# A nanobody against a Plantago Clp protease subunit

The target, an ATP-dependent Clp protease proteolytic subunit from Plantago: MPVGVPQLSFQIPGTTEDEDDKKNRLSHQRFLFVGDDIDPESANHAVGLITIYGIENKEEIIHCYINSNGGSAIGGLAIFASVTTGIAPVHTICVGTAISMASFILSGGVSTKRLAFPHARVMIHQPVSSYLDGDLGISALDLKQILSIRASVIYGYHATTKQPPWIIAIDLERDVFMTPEEAVAYGIVDVVGFKIEI

The starting nanobody: QVQLQESGGGVVGPGGSLRLACAFSGRPSRNLYIAWFRQTPGEERDFVAAILVSDGATSYGDFVEGRFTITRDNAKNTVNLQMNFLKPEDTADYYCAAVQTNPGDRRKDYWGQGTQVTVSS

Predicted starting complex, target first:
Amino acid sequence: MPVGVPQLSFQIPGTTEDEDDKKNRLSHQRFLFVGDDIDPESANHAVGLITIYGIENKEEIIHCYINSNGGSAIGGLAIFASVTTGIAPVHTICVGTAISMASFILSGGVSTKRLAFPHARVMIHQPVSSYLDGDLGISALDLKQILSIRASVIYGYHATTKQPPWIIAIDLERDVFMTPEEAVAYGIVDVVGFKIEI
Amino acid sequence: QVQLQESGGGVVGPGGSLRLACAFSGRPSRNLYIAWFRQTPGEERDFVAAILVSDGATSYGDFVEGRFTITRDNAKNTVNLQMNFLKPEDTADYYCAAVQTNPGDRRKDYWGQGTQVTVSS
């Protein structure tokens, strides 16, 4: 069962006026989890949170924790777009696994603010067509859409990792986990560690 | 370090076929990519095709449209580019490149000397 993304208010029970300083008023609530399978509901929720947090304060970092095997390609692209082009900067943090679209989202965090925990594992993998259309047969139109989505993922990784598109195209067909250090060398993350930068 | 030697270029009529070979030597890592690029004078190099030597995964440039096939021969340390249905637009210098990626190390690129392919109309 997927765990729901926590929805947090800026009001913490029991807080007092002494907790009104800027750090306490931010309430440390500017975070979301991308966990389990990415589907339309979880993607819409993540995009909504990133948008709301950005409207509330466009200069403060949003913390996006990732532990996911991927899922919907369209859902993942939507989250990636919100992370990369949204109102506020997003710190992406892989806490467990980041496979396929989850790895893609991980790479989209603000440069220097993409983190993998030392035990994390990262894999780039091509989008799965079953998450696009279920068990539909491939028509000529459906094929064009699948190829367009694949191209978006390839050029998205090119922009975030600086790897040539032809290397990314090959690597998307491999099922090899990267250690956090390998993910840094590939350009998916910037830092290995536990520290969440404030 | 990896050394590359291209061969198989030449002249062919439209619709014809050529097979390019790239022999590689040295101590390749598990993440050795062999790629073909082509270049006409005064233009940037265009990506043609690539293969990951360890498992044979491939990628092709858009203009290839199924006409070219890249394969590996691990016994001979050779990567081959079979080019079919050649057009005059395919006339170029073809270069073999090797790219190594190792964990924790910077990506390293190696280039061959090139081989000329001419498709005369």
């Amino acid at each position: 069962m997927p765990v729901g993304v926590p929805q947090l208010s800026f009001q913490i029970p029991g807080t007092t006026e002494d907790e009104d300083d800027k750090k306490n008023r931010l309430s440390h609530q500017r975070f979301l989890f991308v966990g389990d399978d990415i589907d339309p509901e979880s993607a819409n929720h993540a995009v909504g949170l990133i948008t709301i947090y950005g409207i509330e304060n466009k200069e403060e970092i949003i913390h996006c924790y990732i532990n996911s095997n991927g899922g919907s390609a369209i859902g993942g692209l939507a989250i990636f777009a919100s992370v990369t082009t949204g109102i506020a900067p997003v710190h992406t943090i892989c806490v467990g696994t980041a496979i396929s679209m989850a790895s893609f989202i991980l790479s989209g965090g603000v440069s220097t603010k993409r983190l993998a925990f030392p035990h994390a594992r990262v894999m780039i993998h091509q989008p799965v067509s079953s998450y696009l259309d279920g068990d539909l047969g491939i028509s000529a139109l459906d094929l064009k859409q699948i190829l367009s989505i694949r191209a978006s993922v390839i050029y998205g990784y090119h922009a975030t990792t600086k790897q040539p598109p032809w290397i990314i195209a090959i690597d998307l067909e491999r099922d090899v986990f990267m250690t956090p250090e390998e993910a840094v060398a590939y350009g998916i993350v910037d830092v290995v560690g536990f520290k969440i930068e404030i | 370090q990896v050394q590359l030697q291209e061969s198989g270029g030449g002249v062919v009529g439209p619709g014809g076929s050529l097979r390019l070979a790239c022999a590689f030597s040295g101590r390749p890592s598990r993440n050795l990519y062999i790629a073909w690029f082509r270049q006409t004078p005064g233009e940037e190099r265009d990506f043609v095709a690539a293969i990951l030597v360890s498992d044979g995964a491939t990628s092709y440039g858009d203009f290839v449209e199924g006409r070219f096939t890249i394969t590996r021969d691990n016994a001979k340390n050779t990567v081959n580019l079979q080019m079919n249905f050649l057009k005059p637009e395919d006339t170029a210098d073809y270069y073999c490149a090797a790219v190594q990626t190792n964990p924790g190390d910077r990506r390293k690129d190696y280039w061959g000397q090139g081989t000329q392919v001419t498709v005369s109309s």

The site comprises the target's helical residues W166, I167, A169, I170, D171, E173, E181, E182 and A185, with Q163, P164 and R174 in loops. The binder initially surrounds W166 with Y33, A35, F37, F47, A50 and V99, while CDR2 reaches I170 and R174, and CDR3 reaches P164 and E182.

Numbering is sequential along each chain rather than by an antibody scheme. All structures and binding effects here are computed, not measured in a laboratory. Each variant is built on the working design, the best so far, and compared with it.

## R174 and D171

Q: What verdict would you give D55E with D105E for binding the target?

A: Favourable; predicted binding goes up. In CDR2, E55 keeps the salt bridge that D55 makes with the target's R174, and its extra methylene may let it reach more comfortably. Position 105 in CDR3 has no lasting contact in either form, while the binder's R107 gains a hydrogen bond to Q163. The mutations cannot be credited separately, and both enter the working design.

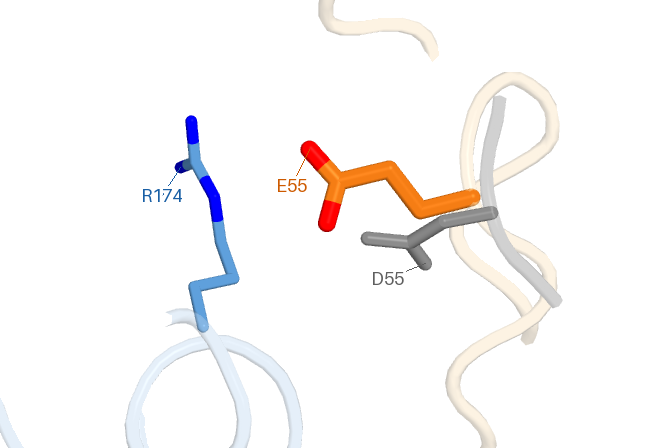
D55E beside R174, with the old side chain in gray, the new one in orange and the target in blue. Here and below, any dashes link polar atoms that lie close in one sampled model; only those that persist from model to model count as bonds in the text.

Q: Where does the R30K and Y33H variant stand relative to the working design?

A: Behind it, by prediction. CDR1 position 30 stays off the target. Like tyrosine, H33 lies against the target's W166, I167 and I170 and hydrogen-bonds to D171. The binder even adds contacts from T101 to A185 and from R107 to the K162 backbone. A smaller ring may cover the hydrophobic surface less well, but the contacts do not account for the drop.

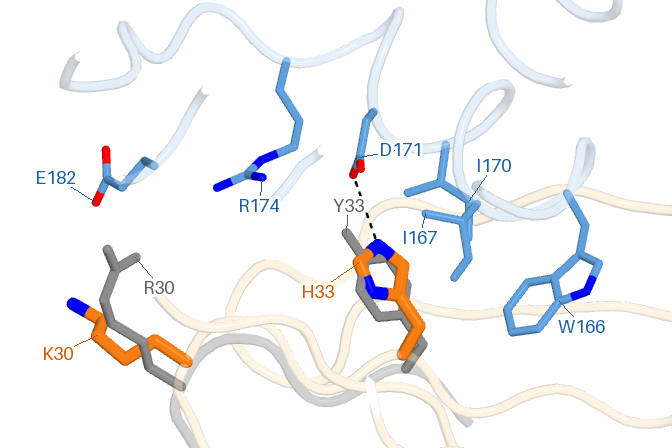
Y33H and R30K, with target residues including W166, I167, I170 and D171.

## The Q163 loop, W166 and R174

Q: Does R30L with R107H improve, impair or maintain predicted binding?

A: It likely impairs it. Position 30 again has no stable contact. In CDR3, R107 hydrogen-bonds to the target's Q163 and rests on P164, whereas H107 only grazes them. Histidine's shorter reach is a plausible cause, though R30L may contribute.

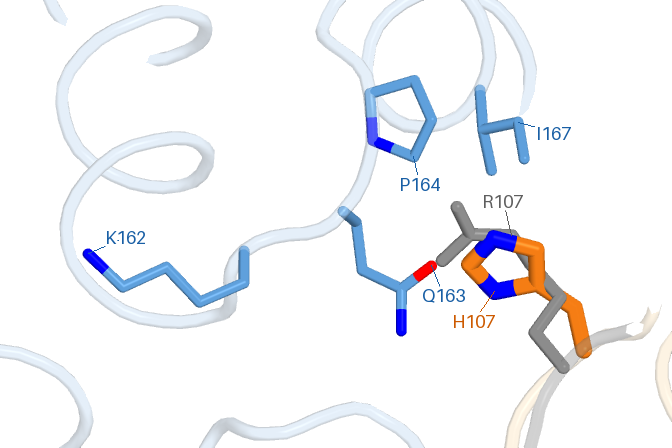
R107H near the target's K162, Q163, P164 and I167.

Q: What is your verdict on A35V?

A: Strongly unfavourable; predicted binding falls sharply. Both alanine and valine at this CDR1 position touch the target's W166, but with valine the binder's R107 loses its hydrogen bond to Q163. Two extra methyl groups probably crowd the space that holds the tryptophan.

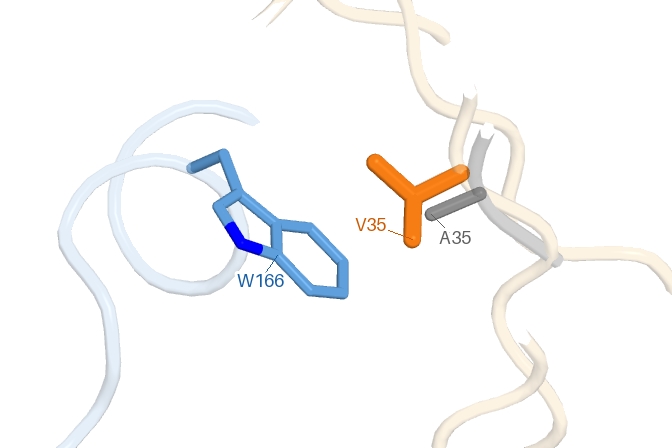
A35V beside the target's W166.

Q: How does the L52A and E55A variant compare with the working design?

A: It is predicted to fall behind. In CDR2, L52 lies against the target's R174 and E55 pairs with its charge. A52 merely brushes I170, and A55 holds no contact. The binder's Y33 picks up a hydrogen bond to R174, while R107 loses its bond to Q163. Stripping both nonpolar cover and a countercharge from R174 probably explains the loss, in unknown shares.

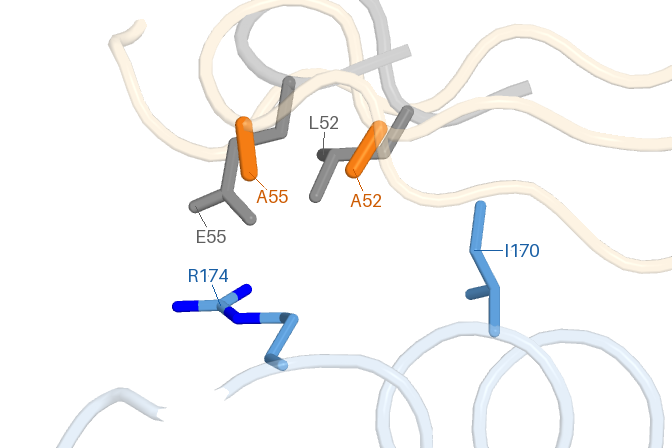
L52A and E55A with the target's I170 and R174.

Q: Would you estimate that R107W improves, impairs or maintains binding?

A: It is expected to impair it. The binder gives up arginine's hydrogen bond to Q163 and its contact with P164, and tryptophan only skims K162 and Q163. A broad, rigid ring seems a poor substitute for a flexible polar chain along this target loop.

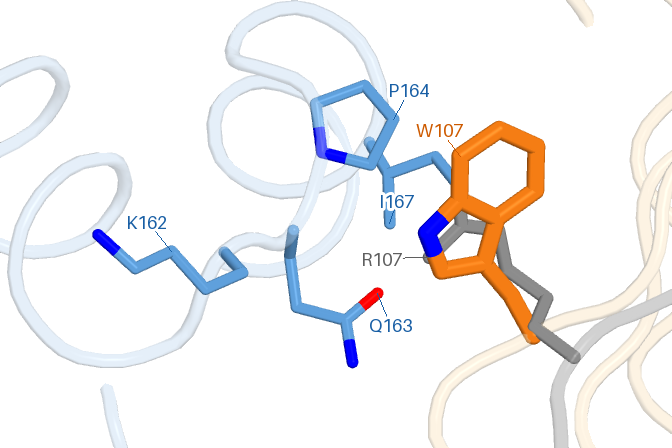
R107W near the target's K162, Q163, P164 and I167.

Q: What verdict would you give A35K?

A: Strongly unfavourable; predicted binding drops steeply. A35 sits against the target's W166, but the lysine variant has no reliable modelled pose, so its contacts are unknown. A long, charged side chain would presumably be hard to accommodate in this tight, nonpolar space.

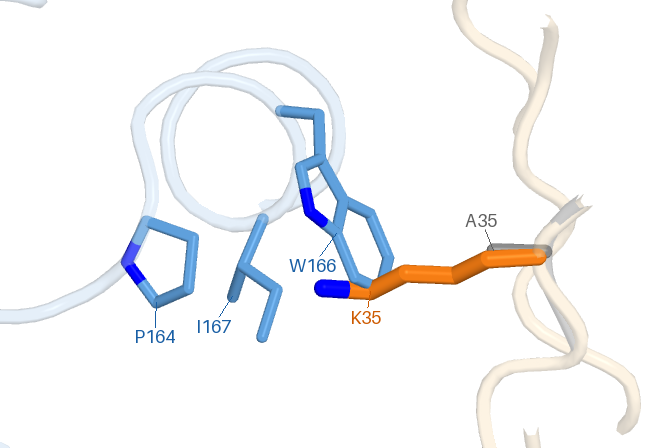
A35K laid onto the earlier design's pose, with the target's P164, W166 and I167.

## Around I170 and W166

Q: Where does the A57I variant stand against the working design?

A: Far ahead in predicted binding. A57 in CDR2 hardly reaches the target's I170, whereas isoleucine nestles against I170, E173 and R174. The binder's N31 also gains a hydrogen bond to R174. The larger side chain probably fills vacant space, meeting I170 and the nonpolar stems of its charged neighbours. A57I joins the working design.

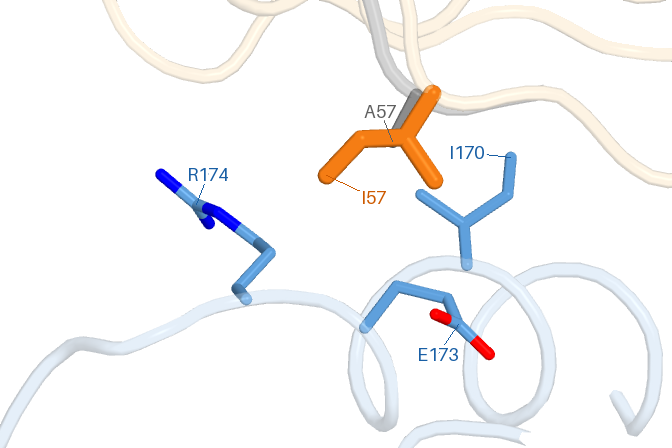
A57I with the target's I170, E173 and R174.

Q: Is Y33W with A35W expected to improve, impair or maintain binding?

A: To impair it severely. The binder's Y33 spans W166, I167, I170 and D171, hydrogen-bonding to D171, and A35 meets W166. With two tryptophans, the complex cannot be modelled with confidence. Overcrowding is plausible, given the other enlargements at 35, but the effect of Y33W alone is unknown.

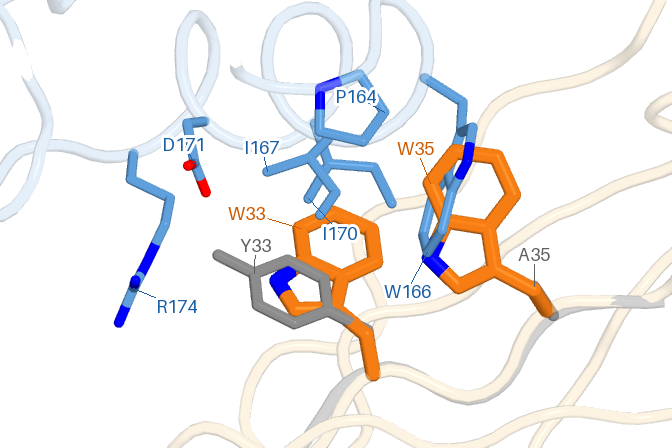
Y33W and A35W laid onto the earlier design's pose, with target residues including W166, I170 and D171.

Q: What is your verdict on P103N with R107N?

A: Neutral; predicted binding is about flat. In the working design, CDR3's P103 now only grazes the target's E182, and R107 rests on P164. N103 has no persistent contact, N107 hydrogen-bonds to Q163, and the binder's V99 adds contact with I167. These gains may offset the losses. Neither mutation is carried forward.

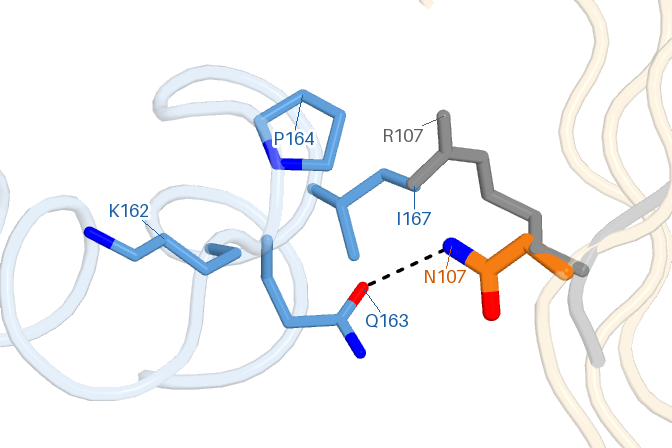
R107N near the target's K162, Q163, P164 and I167.

Q: Where does Y33Q stand relative to the working design?

A: Far behind, by prediction, and without a dependable pose. Glutamine could in principle replace tyrosine's hydrogen bond to the target's D171, but it has no ring to lay across W166, I167 and I170. This suggests that hydrogen-bonding ability alone is insufficient at binder position 33.

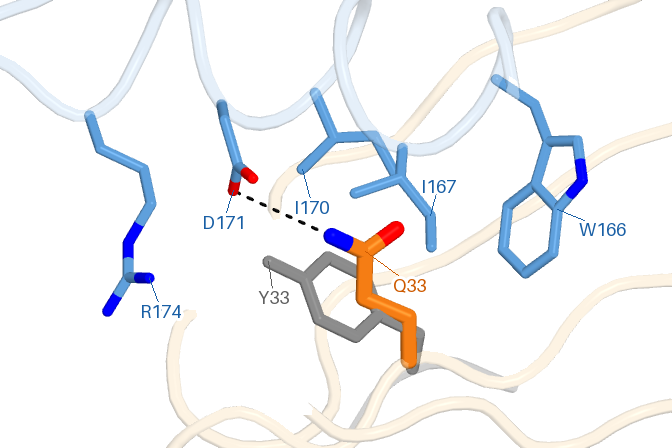
Y33Q with the target's W166, I167, I170, D171 and R174.

Q: Estimate whether N31S with A35V improves, impairs or maintains binding.

A: It likely impairs binding in the model. In CDR1, N31 hydrogen-bonds to the target's R174, which the shorter serine scarcely reaches. V35 still touches W166, but the binder's framework residue F37 no longer does. That fits the idea that valine crowds the tryptophan, although either mutation could contribute here.

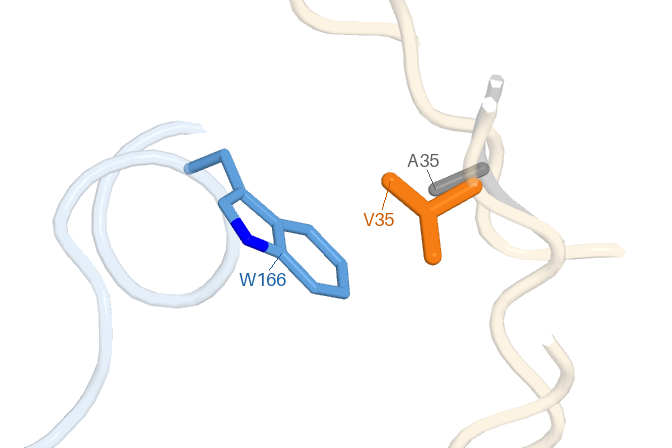
A35V beside the target's W166.

Q: What verdict would you give I51Y with L52S?

A: Strongly unfavourable; predicted binding falls a long way, and no trustworthy pose emerges. In the working design, CDR2's I51 has only marginal contact with the target's I170, while L52 covers I170 and R174. Serine would remove that nonpolar cover, and a bulky tyrosine might distort CDR2. The two effects cannot be separated.

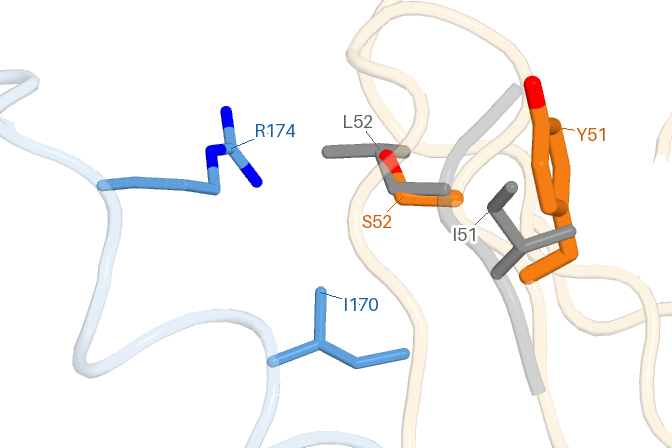
I51Y and L52S with the target's I170 and R174.

## CDR3 and CDR1

Q: How does the V99I and R107E variant compare with the working design?

A: It trails in predicted binding. In CDR3, V99 touches the target's W166, and I99 reaches I167 as well. E107, however, gives up arginine's contact with P164 and only brushes Q163 and I167. A looser hold on the target's loop may be responsible, but V99I could also play a part.

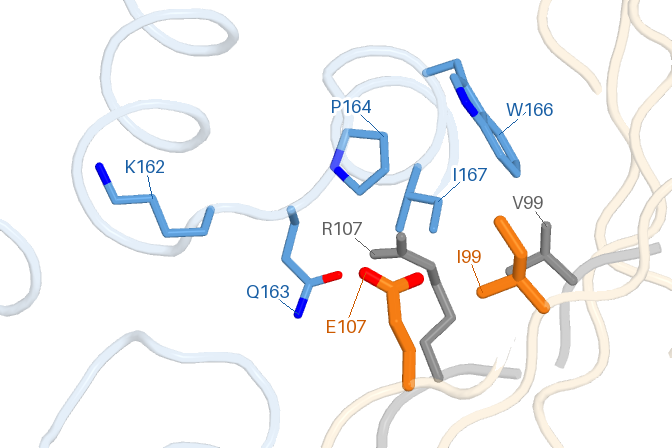
V99I and R107E with the target's K162, Q163, P164, W166 and I167.

Q: Does P28T with T101S improve, impair or maintain predicted binding?

A: It likely improves it. Neither position 28 in CDR1 nor position 101 in CDR3 keeps a regular contact with the target, before or after. The contacts therefore offer no explanation, although a change in loop shape or flexibility is possible. Both mutations enter the working design.

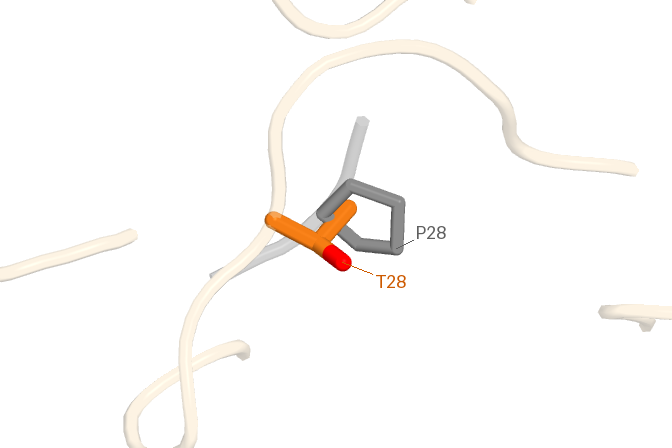
P28T, with no target residue close enough to be drawn.

Q: What is your verdict on Y33R with A35S?

A: Strongly unfavourable; predicted binding goes far down, with no convincing pose. Arginine might seem a natural partner for the target's D171, but it replaces the ring covering W166, I167 and I170. Serine puts a hydroxyl where alanine's methyl meets W166. Together they probably make this patch of the binder too polar.

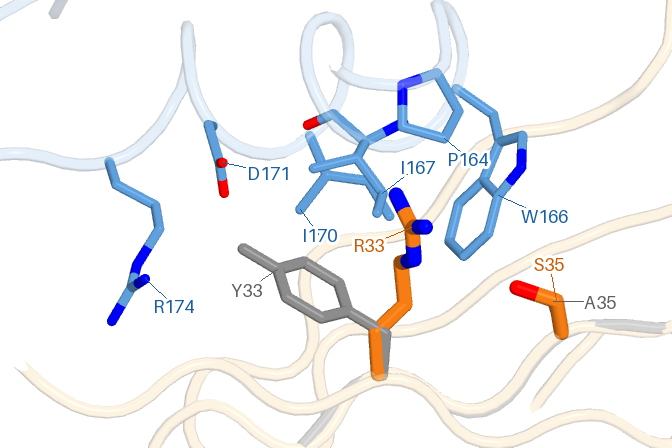
Y33R and A35S laid onto the earlier design's pose, with target residues including W166, I170 and D171.

## What this target wants

The best design overall carries P28T, D55E, A57I, T101S and D105E. It has a confidently modelled interface and is predicted to bind far better than the starting nanobody.

Its sequence: QVQLQESGGGVVGPGGSLRLACAFSGRTSRNLYIAWFRQTPGEERDFVAAILVSEGITSYGDFVEGRFTITRDNAKNTVNLQMNFLKPEDTADYYCAAVQSNPGERRKDYWGQGTQVTVSS

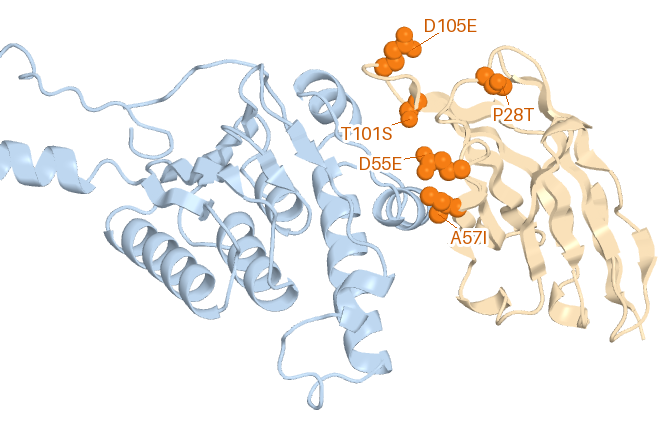
The whole final complex, with the target in pale blue, the binder in pale orange and side chains that differ from the start as orange spheres.

The predictions favor a close, nonpolar fit around the target's W166, supplied by the binder's Y33, A35, F37, F47, A50 and V99. They favor keeping alanine at 35 and tyrosine at 33, whose ring covers the helix while its hydroxyl can bond to D171. Every variant altering either position fares worse, though only A35V, A35K and Y33Q isolate the effect.

Around the target's I170, E173 and R174, the predictions favor substantial aliphatic side chains at binder positions 52 and 57, with A57I the clearest single gain. R174 also takes a salt bridge from E55 and a hydrogen bond from N31. At the Q163 and P164 loop, they favor a residue at 107 that makes a definite contact, such as arginine or possibly asparagine.

The changes to avoid, on these predictions, are added bulk or charge at 35, loss of the tyrosine ring at 33, small residues in place of the CDR2 side chains around R174, and residues at 107 that only graze the target's loop.